Biochemist: The target is a pyrin domain-containing protein from Salmoninae, possibly just one domain of it: MIIVVFHCLDVSRSYNAWIGILRRLLATLEELVTDELKMFQWFLNQNVLEGFSSIPSSRLENADRQDTVDKMVETYGPEGAVKISLEILRKMDQNNLAENLIICP

The starting minibinder is: NNESLPPPDPRHLKTLLRAFKMERRKNRTPSRETRESWKRFLRAMLEAAKEIGDEELIKEIEELMKEIQ

The predicted pose of the binder on its target:
């Protein structure tokens, strides 16, 4: 997972990789309808995600898709945000979106 | 050059700057290699901020670069 993402974005290991990650995360969340976004955010608030702290409900209150990406990246870093998004999408049975998130264009 | 990177969105830069600050906060005693990596990151971000012309962002990045010295 992490290796595939960095391999695909290796033009500039720091800055360009981080920009690419932000764009890909936003594109992925834009594919979710409103109820799916709420479920995604619910998973971010849960304490049961392996290896990740939860994001408190107050930080996600009224968050749109871009806000949600911002909070994940700020909380987990860009690479962590990808990893947790994959976990959540798979739990939501959104396997096509999860696969698209890790595949380079 | 095979890459076509669109111009940076100011909001993306602001989000990355916040993420950078959080990563820096986790490492209060960075190695020389880490500080050099941080400087490279900030230089790239500064060039993007100058391309956009966001003077507040430019100033914020320059202040961070001074702190890392």
């Amino acid at each position: 997972m992490i290796i595939v993402v960095f391999h695909c974005l290796d033009v500039s290991r720091s800055y360009n990789a981080w920009i690419g990650i932000l764009r890909r995360l936003l594109a992925t969340l834009e594919e979710l309808v409103t109820d799916e976004l709420k479920m995604f955010q619910w998973f971010l608030n849960q304490n049961v995600l392996e290896g990740f702290s939860s994001i408190p409900s107050s930080r996600l209150e009224n968050a749109d898709r871009q806000d949600t990406v911002d909070k994940m990246v700020e909380t987990y870093g860009p690479e962590g945000a990808v990893k947790i998004s994959l976990e959540i999408l798979r739990k939501m049975d959104q396997n096509n979106l999860a696969e698209n998130l890790i595949i380079c264009p | 050059n095979n890459e076509s990177l669109p111009p940076p969105d100011p909001r993306h830069l602001k989000t990355l700057l916040r993420a950078f600050k959080m990563e820096r906060r986790k490492n209060r005693t960075p190695s020389r290699e880490t500080r050099e990596s941080w400087k490279r990151f900030l230089r790239a971000m500064l060039e993007a901020a100058k391309e956009i012309g966001d003077e507040e962002l430019i100033k914020e990045i320059e202040e961070l670069m001074k702190e890392i010295q």

How does it sit?

Structural biologist: Every structure and binding verdict here comes from computation, not experiment. The binder's first helix lays L16 against target Y15, W18, I19 and L22, while its R11 and R18 pair with target acids. From the second helix, F41, A44 and M45 gather around target Y15. This design is our first parent sequence.

Biochemist: Round one is H12Y+E23D. Binder H12 rests on target L22, and E23 grazes target W18 and G77. What happens?

Structural biologist: It is predicted to bind worse, and no reliable pose emerges. The larger ring or the shorter acid could be responsible.

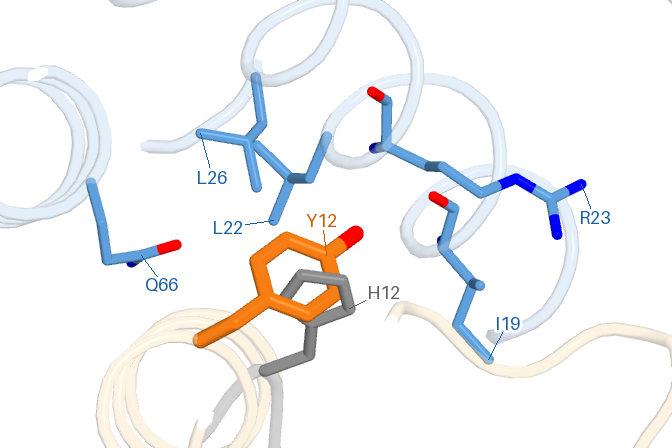
H12Y near target I19, L22, R23, L26 and Q66, with the old side chain gray, the new one orange and target residues blue. In every panel, a dashed line is a polar contact in that particular model; the text goes by what most predictions agree on, which may be fewer bonds.

Biochemist: What about L16W+A44F? L16 fills that hydrophobic patch, and A44 touches target Y15.

Structural biologist: A large predicted loss, without a dependable pose. Two added aromatics may overcrowd the area around target Y15.

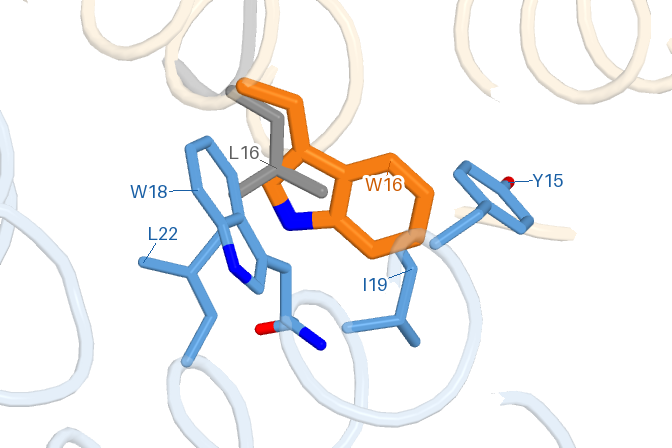
L16W overlaid on the parent's pose, beside target Y15, W18, I19 and L22.

Biochemist: Next, P6D+T15R. P6 meets target R23, including a backbone hydrogen bond. T15 touches target L22 and V73 and hydrogen-bonds to D70.

Structural biologist: Far inferior by the score, with placement uncertain. Both charges look complementary, but arginine may not fit the small threonine's space.

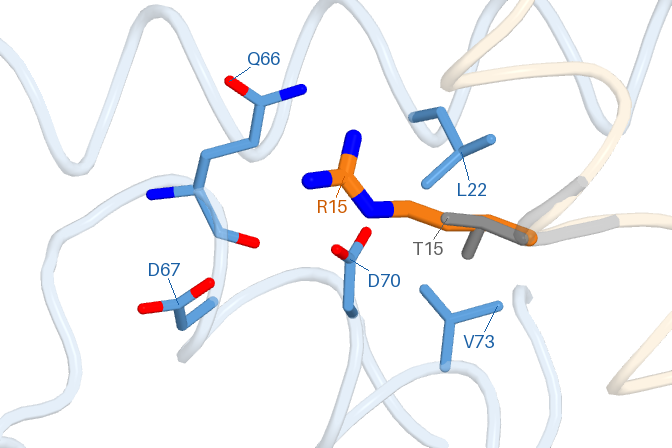
T15R overlaid on the parent's pose, near target L22, D70 and V73.

Biochemist: And P6E+L16F, changing the proline by target R23 and the leucine in the patch?

Structural biologist: It is predicted to bind much worse. With no trustworthy pose, I can't apportion blame.

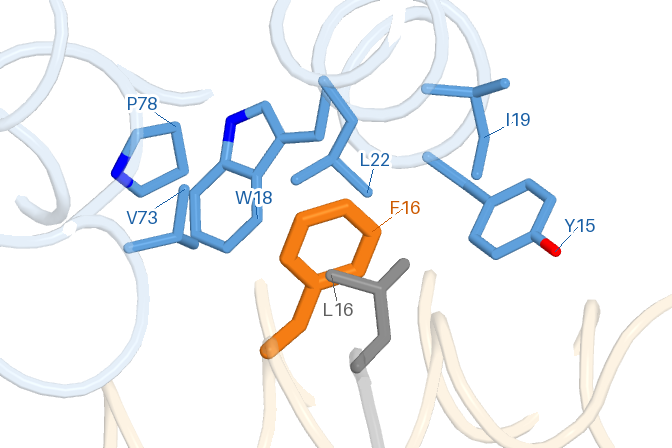
L16F among target Y15, W18, I19 and L22.

Biochemist: E3A+R25E changes residues with no consistent target contact.

Structural biologist: The score is essentially level. Neither replacement engages the target, which probably explains it. The parent sequence stays.

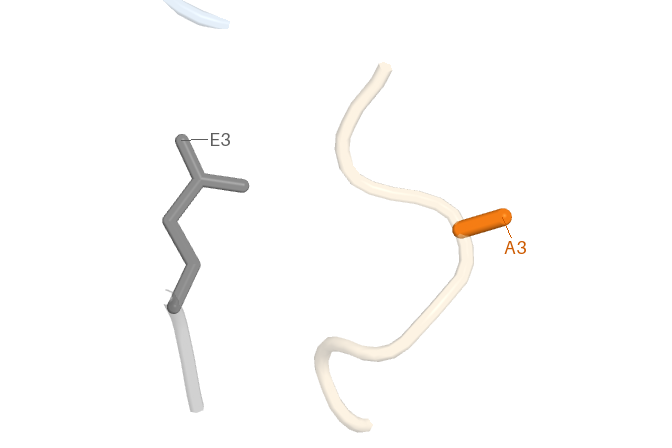
E3A, with no target residue close enough to draw.

Biochemist: L5I+L16K? L5 brushes target N16 and R23, and L16 occupies the patch.

Structural biologist: A steep predicted loss, with no settled pose. I suspect the cost of burying lysine's charge among hydrophobic side chains.

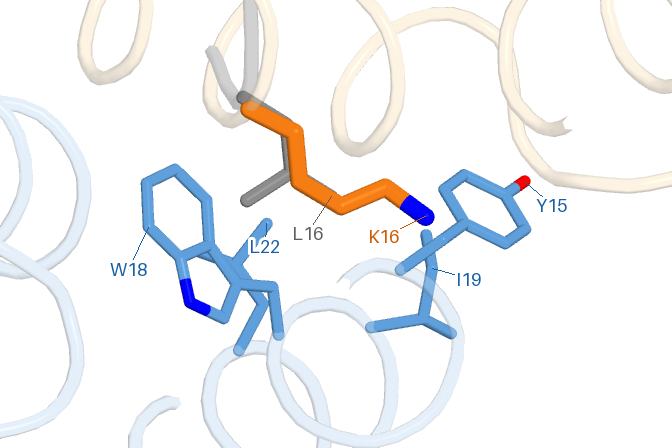
L16K overlaid on the parent's pose, beside target Y15, W18, I19 and L22.

Biochemist: L16F+M22H revisits the patch and replaces a methionine that skims target E74.

Structural biologist: Far inferior by the score, and not reliably placed. Phenylalanine may fit awkwardly, but it has never been changed alone.

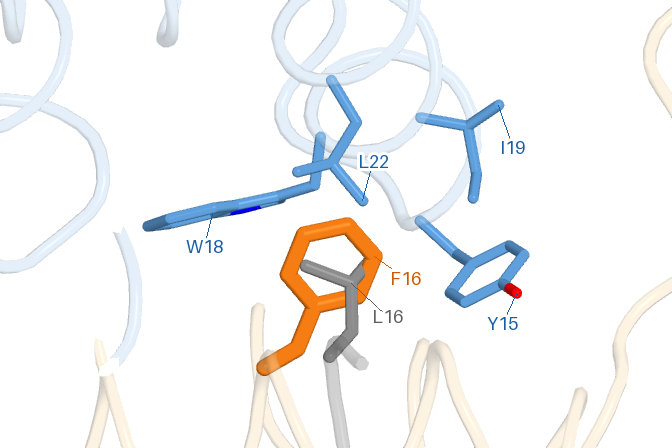
L16F against target Y15, W18, I19 and L22.

Biochemist: Then R11N+A48Y. R11 lies against target Q66 and forms salt bridges with D67 and D70. A48 just reaches target Y15.

Structural biologist: Predicted binding is much worse, and the pose is unresolved. Neutral asparagine cannot keep those salt bridges, a plausible cause, though tyrosine may contribute.

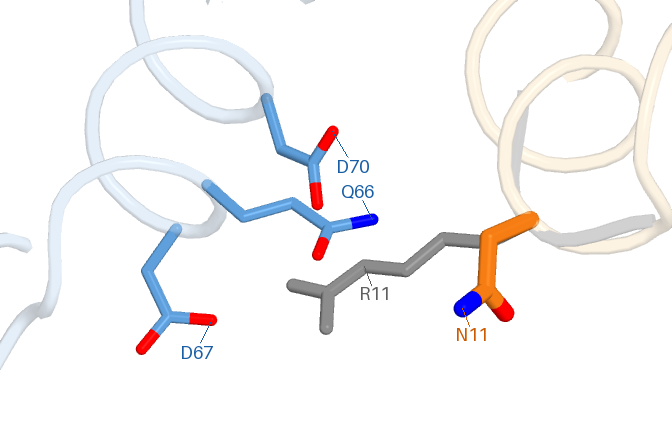
R11N overlaid on the parent's pose, near target Q66, D67 and D70.

Biochemist: How about E3A+A44N? E3 makes no lasting contact, and A44 sits against target Y15.

Structural biologist: No real predicted change, so neither is kept. N44 still touches Y15, suggesting room for a modest polar group.

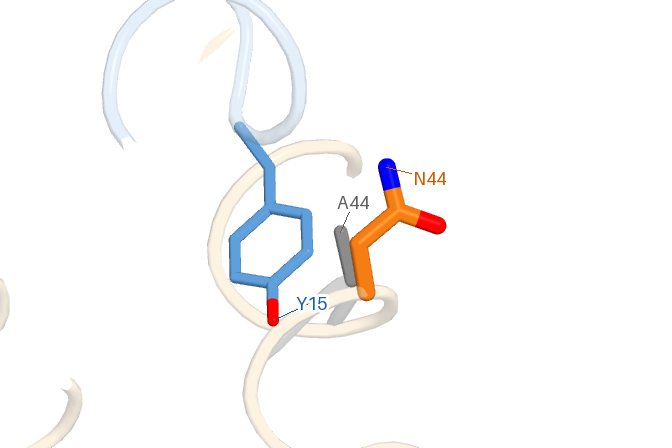
A44N beside target Y15.

Biochemist: P8A+M45W? P8 lightly touches target Y15 and R23, while M45 leans on Y15.

Structural biologist: A large predicted loss, leaving no credible pose. Tryptophan may be too bulky, or losing proline may loosen the loop.

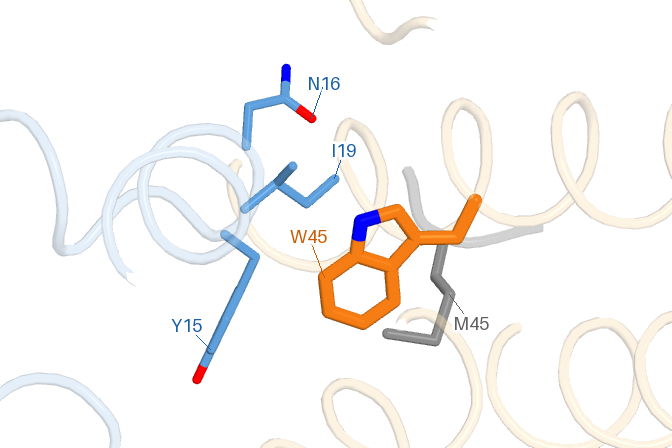
M45W near target Y15, N16 and I19.

Biochemist: A19W+A48W replaces alanines that contact target W18 and graze target Y15, respectively.

Structural biologist: Roughly a tie by the score. W19 reaches target W18, E74, G77 and P78, and W48 meets Y15 and I19. But the binder shifts: its L16 trades target I19 for P78, L13 leaves target Y15, and F41 leaves target S14. Gains and losses seem to cancel, and the parent sequence stands.

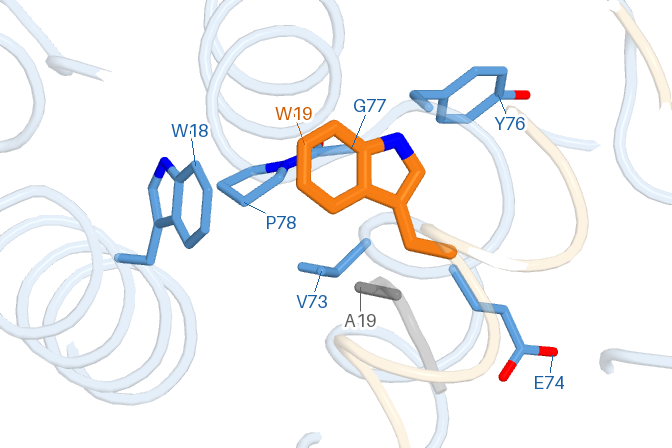
A19W near target W18, E74, G77 and P78.

Biochemist: Now L16F+A48D, again the patch leucine and the alanine at the edge of target Y15.

Structural biologist: Predicted binding is about unchanged, so it isn't adopted. F16 keeps leucine's contacts, and D48 hydrogen-bonds to target Y15. Phenylalanine can therefore fit. Either that bond offsets a cost, or its earlier partner mutations caused those losses.

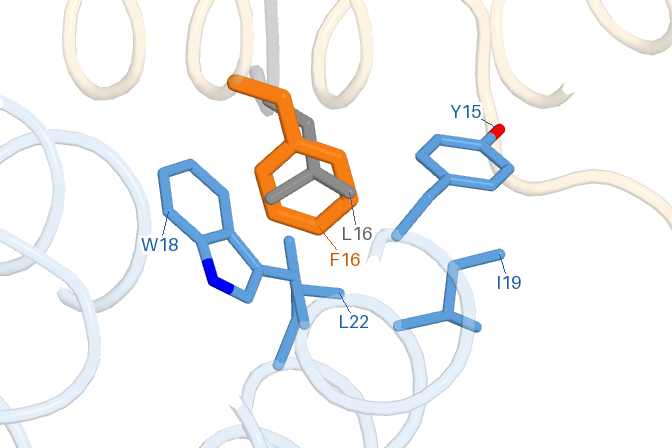
L16F with target Y15, W18, I19 and L22.

Biochemist: T15N+A19Y? T15 hydrogen-bonds to target D70 beside L22 and V73, and A19 touches target W18.

Structural biologist: Far inferior by the score, with no dependable pose. Since position 19 accepted tryptophan in another pairing, I lean toward blaming the loss of threonine.

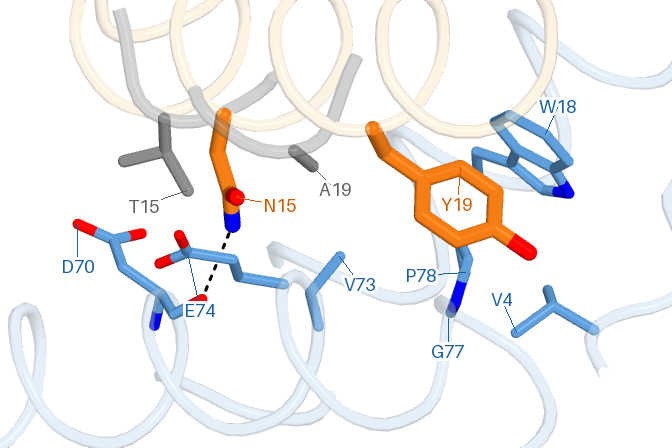
T15N and A19Y near target W18, D70, V73 and E74.

Biochemist: L16A+M45L alters the patch leucine and the methionine against target Y15.

Structural biologist: It is predicted to bind far worse and finds no clear pose. Alanine probably leaves the patch underfilled, though branched leucine may also fit poorly at 45.

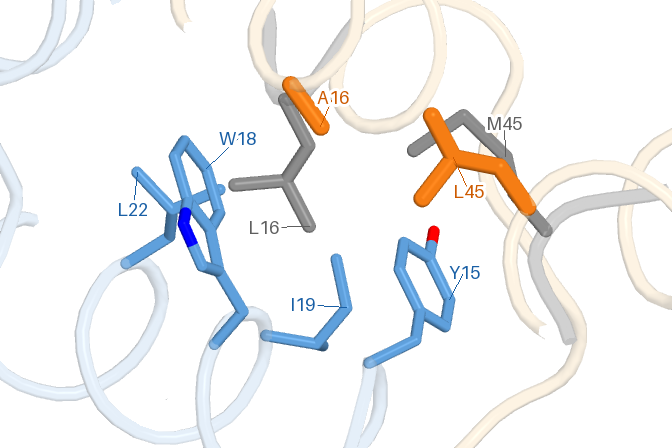
L16A and M45L around target Y15, W18, I19 and L22.

Biochemist: P8E+R11K? P8 brushes target Y15 and R23, and R11 pairs with target D67 and D70.

Structural biologist: Neither a predicted gain nor a loss. K11 keeps both salt bridges, suggesting that charge is what matters there. E8 touches target I19 and pairs with R23, but binder P6 loses its backbone bond to R23. We still have the original parent sequence.

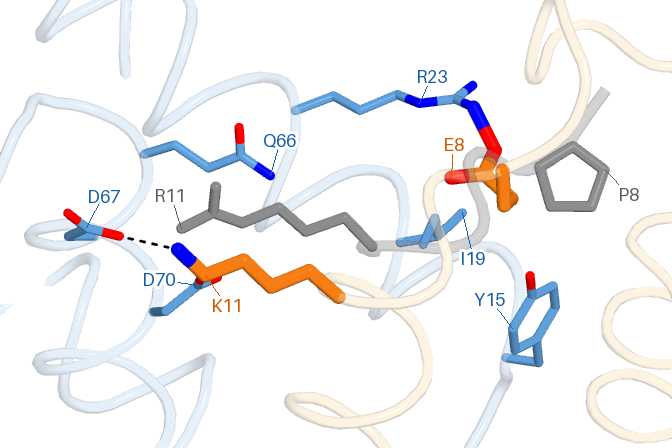
R11K and P8E near target I19, R23, D67 and D70.

Biochemist: F20M+N27D? F20 only grazes target W18, and N27 has no regular target contact.

Structural biologist: Superior by the score, and it becomes the parent sequence. The mutated residues' contacts hardly change and don't explain it. Elsewhere, binder H12 gains target I19, while binder S37 hydrogen-bonds to target R13 and W38 rests against it. The helices may be settling differently.

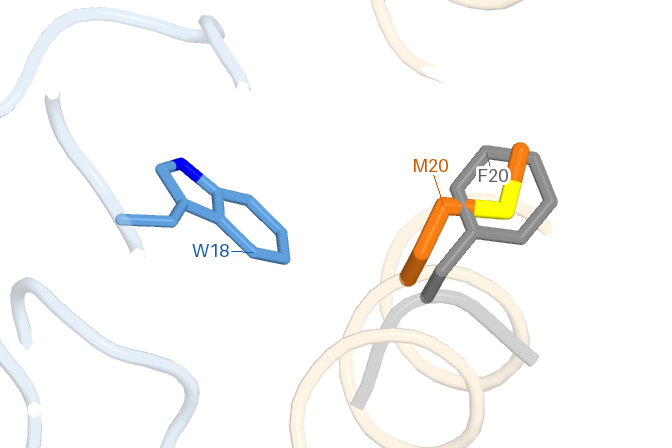
F20M beside target W18.

Biochemist: On that background comes P6V+H12E. P6 now only skims target R23, and H12 lies against target I19 and L22.

Structural biologist: A large predicted gain, and both carry forward. E12 keeps those contacts and adds a salt bridge to target R23. V6 nestles against R23, and the backbones of V6 and E3 hydrogen-bond to it, although binder T15 loses target L22. Securing that arginine probably helps, but the mutations share the credit.

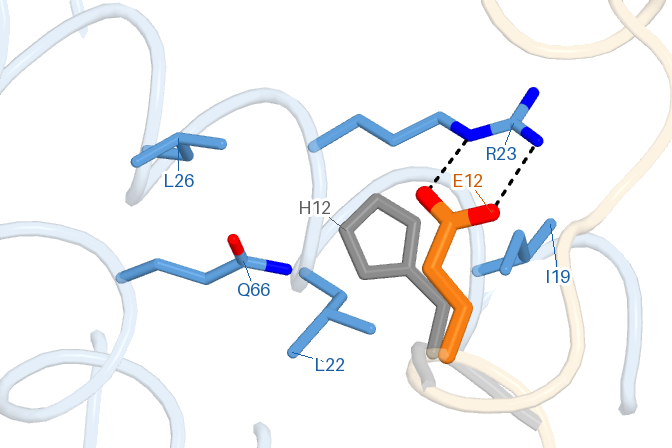
H12E near target I19, L22 and R23.

Biochemist: And M22R+A48Q? M22 lightly contacts target E74, as A48 does target Y15.

Structural biologist: It is predicted to bind better, so both join the parent sequence. R22 lies against target T75 and hydrogen-bonds to its backbone. Q48 sits against target Y15, while binder L13 loses that contact. These long polar side chains seem to extend the interface at its rim.

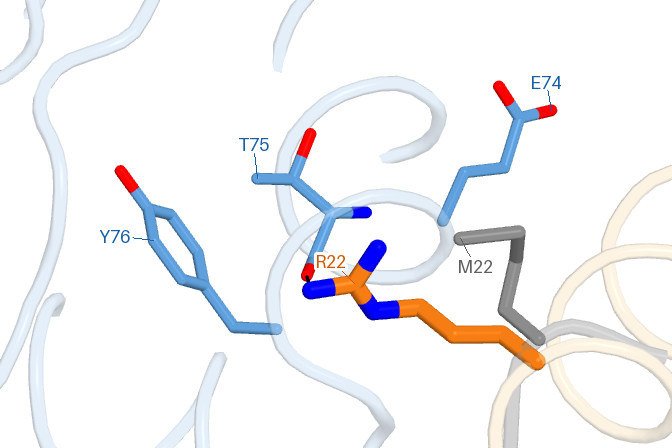
M22R near target E74, T75 and Y76.

Biochemist: Which design is best overall?

Structural biologist: The one carrying P6V+H12E+F20M+M22R+N27D+A48Q, far superior to the start by the score and with a confidently predicted interface: NNESLVPPDPRELKTLLRAMKRERRKDRTPSRETRESWKRFLRAMLEQAKEIGDEELIKEIEELMKEIQ

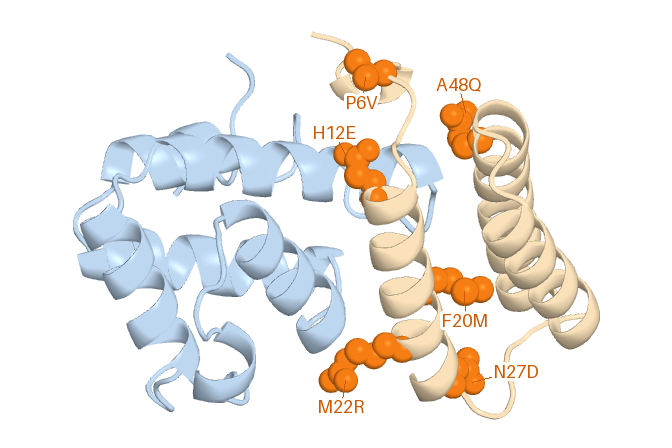
The final complex, with the target pale blue, the binder pale orange and side chains that differ from the start as orange spheres.

Biochemist: So what does this target want from a binder?

Structural biologist: The predictions favor a hydrophobic center ringed by matched polar groups. Leucine at binder position 16 fills the patch of target Y15, W18, I19 and L22, supported by F41 and M45 around Y15. Position 11 suits a positive charge for target D67 and D70, and 15 a compact threonine for D70 and V73. Binder R18 pairs with target E74.

The favored additions are glutamate at 12 and valine at 6 to hold target R23, arginine at 22 for the target's T75 backbone, glutamine at 48 against target Y15, and M20 with D27, which may act indirectly.

Because mutations came in pairs, the warnings are inferences. Avoid charged, tiny or very large residues at 16, replacing T15, neutralizing 11, and large aromatics at 44 or 45. Extra contacts bring no predicted gain when they displace existing ones.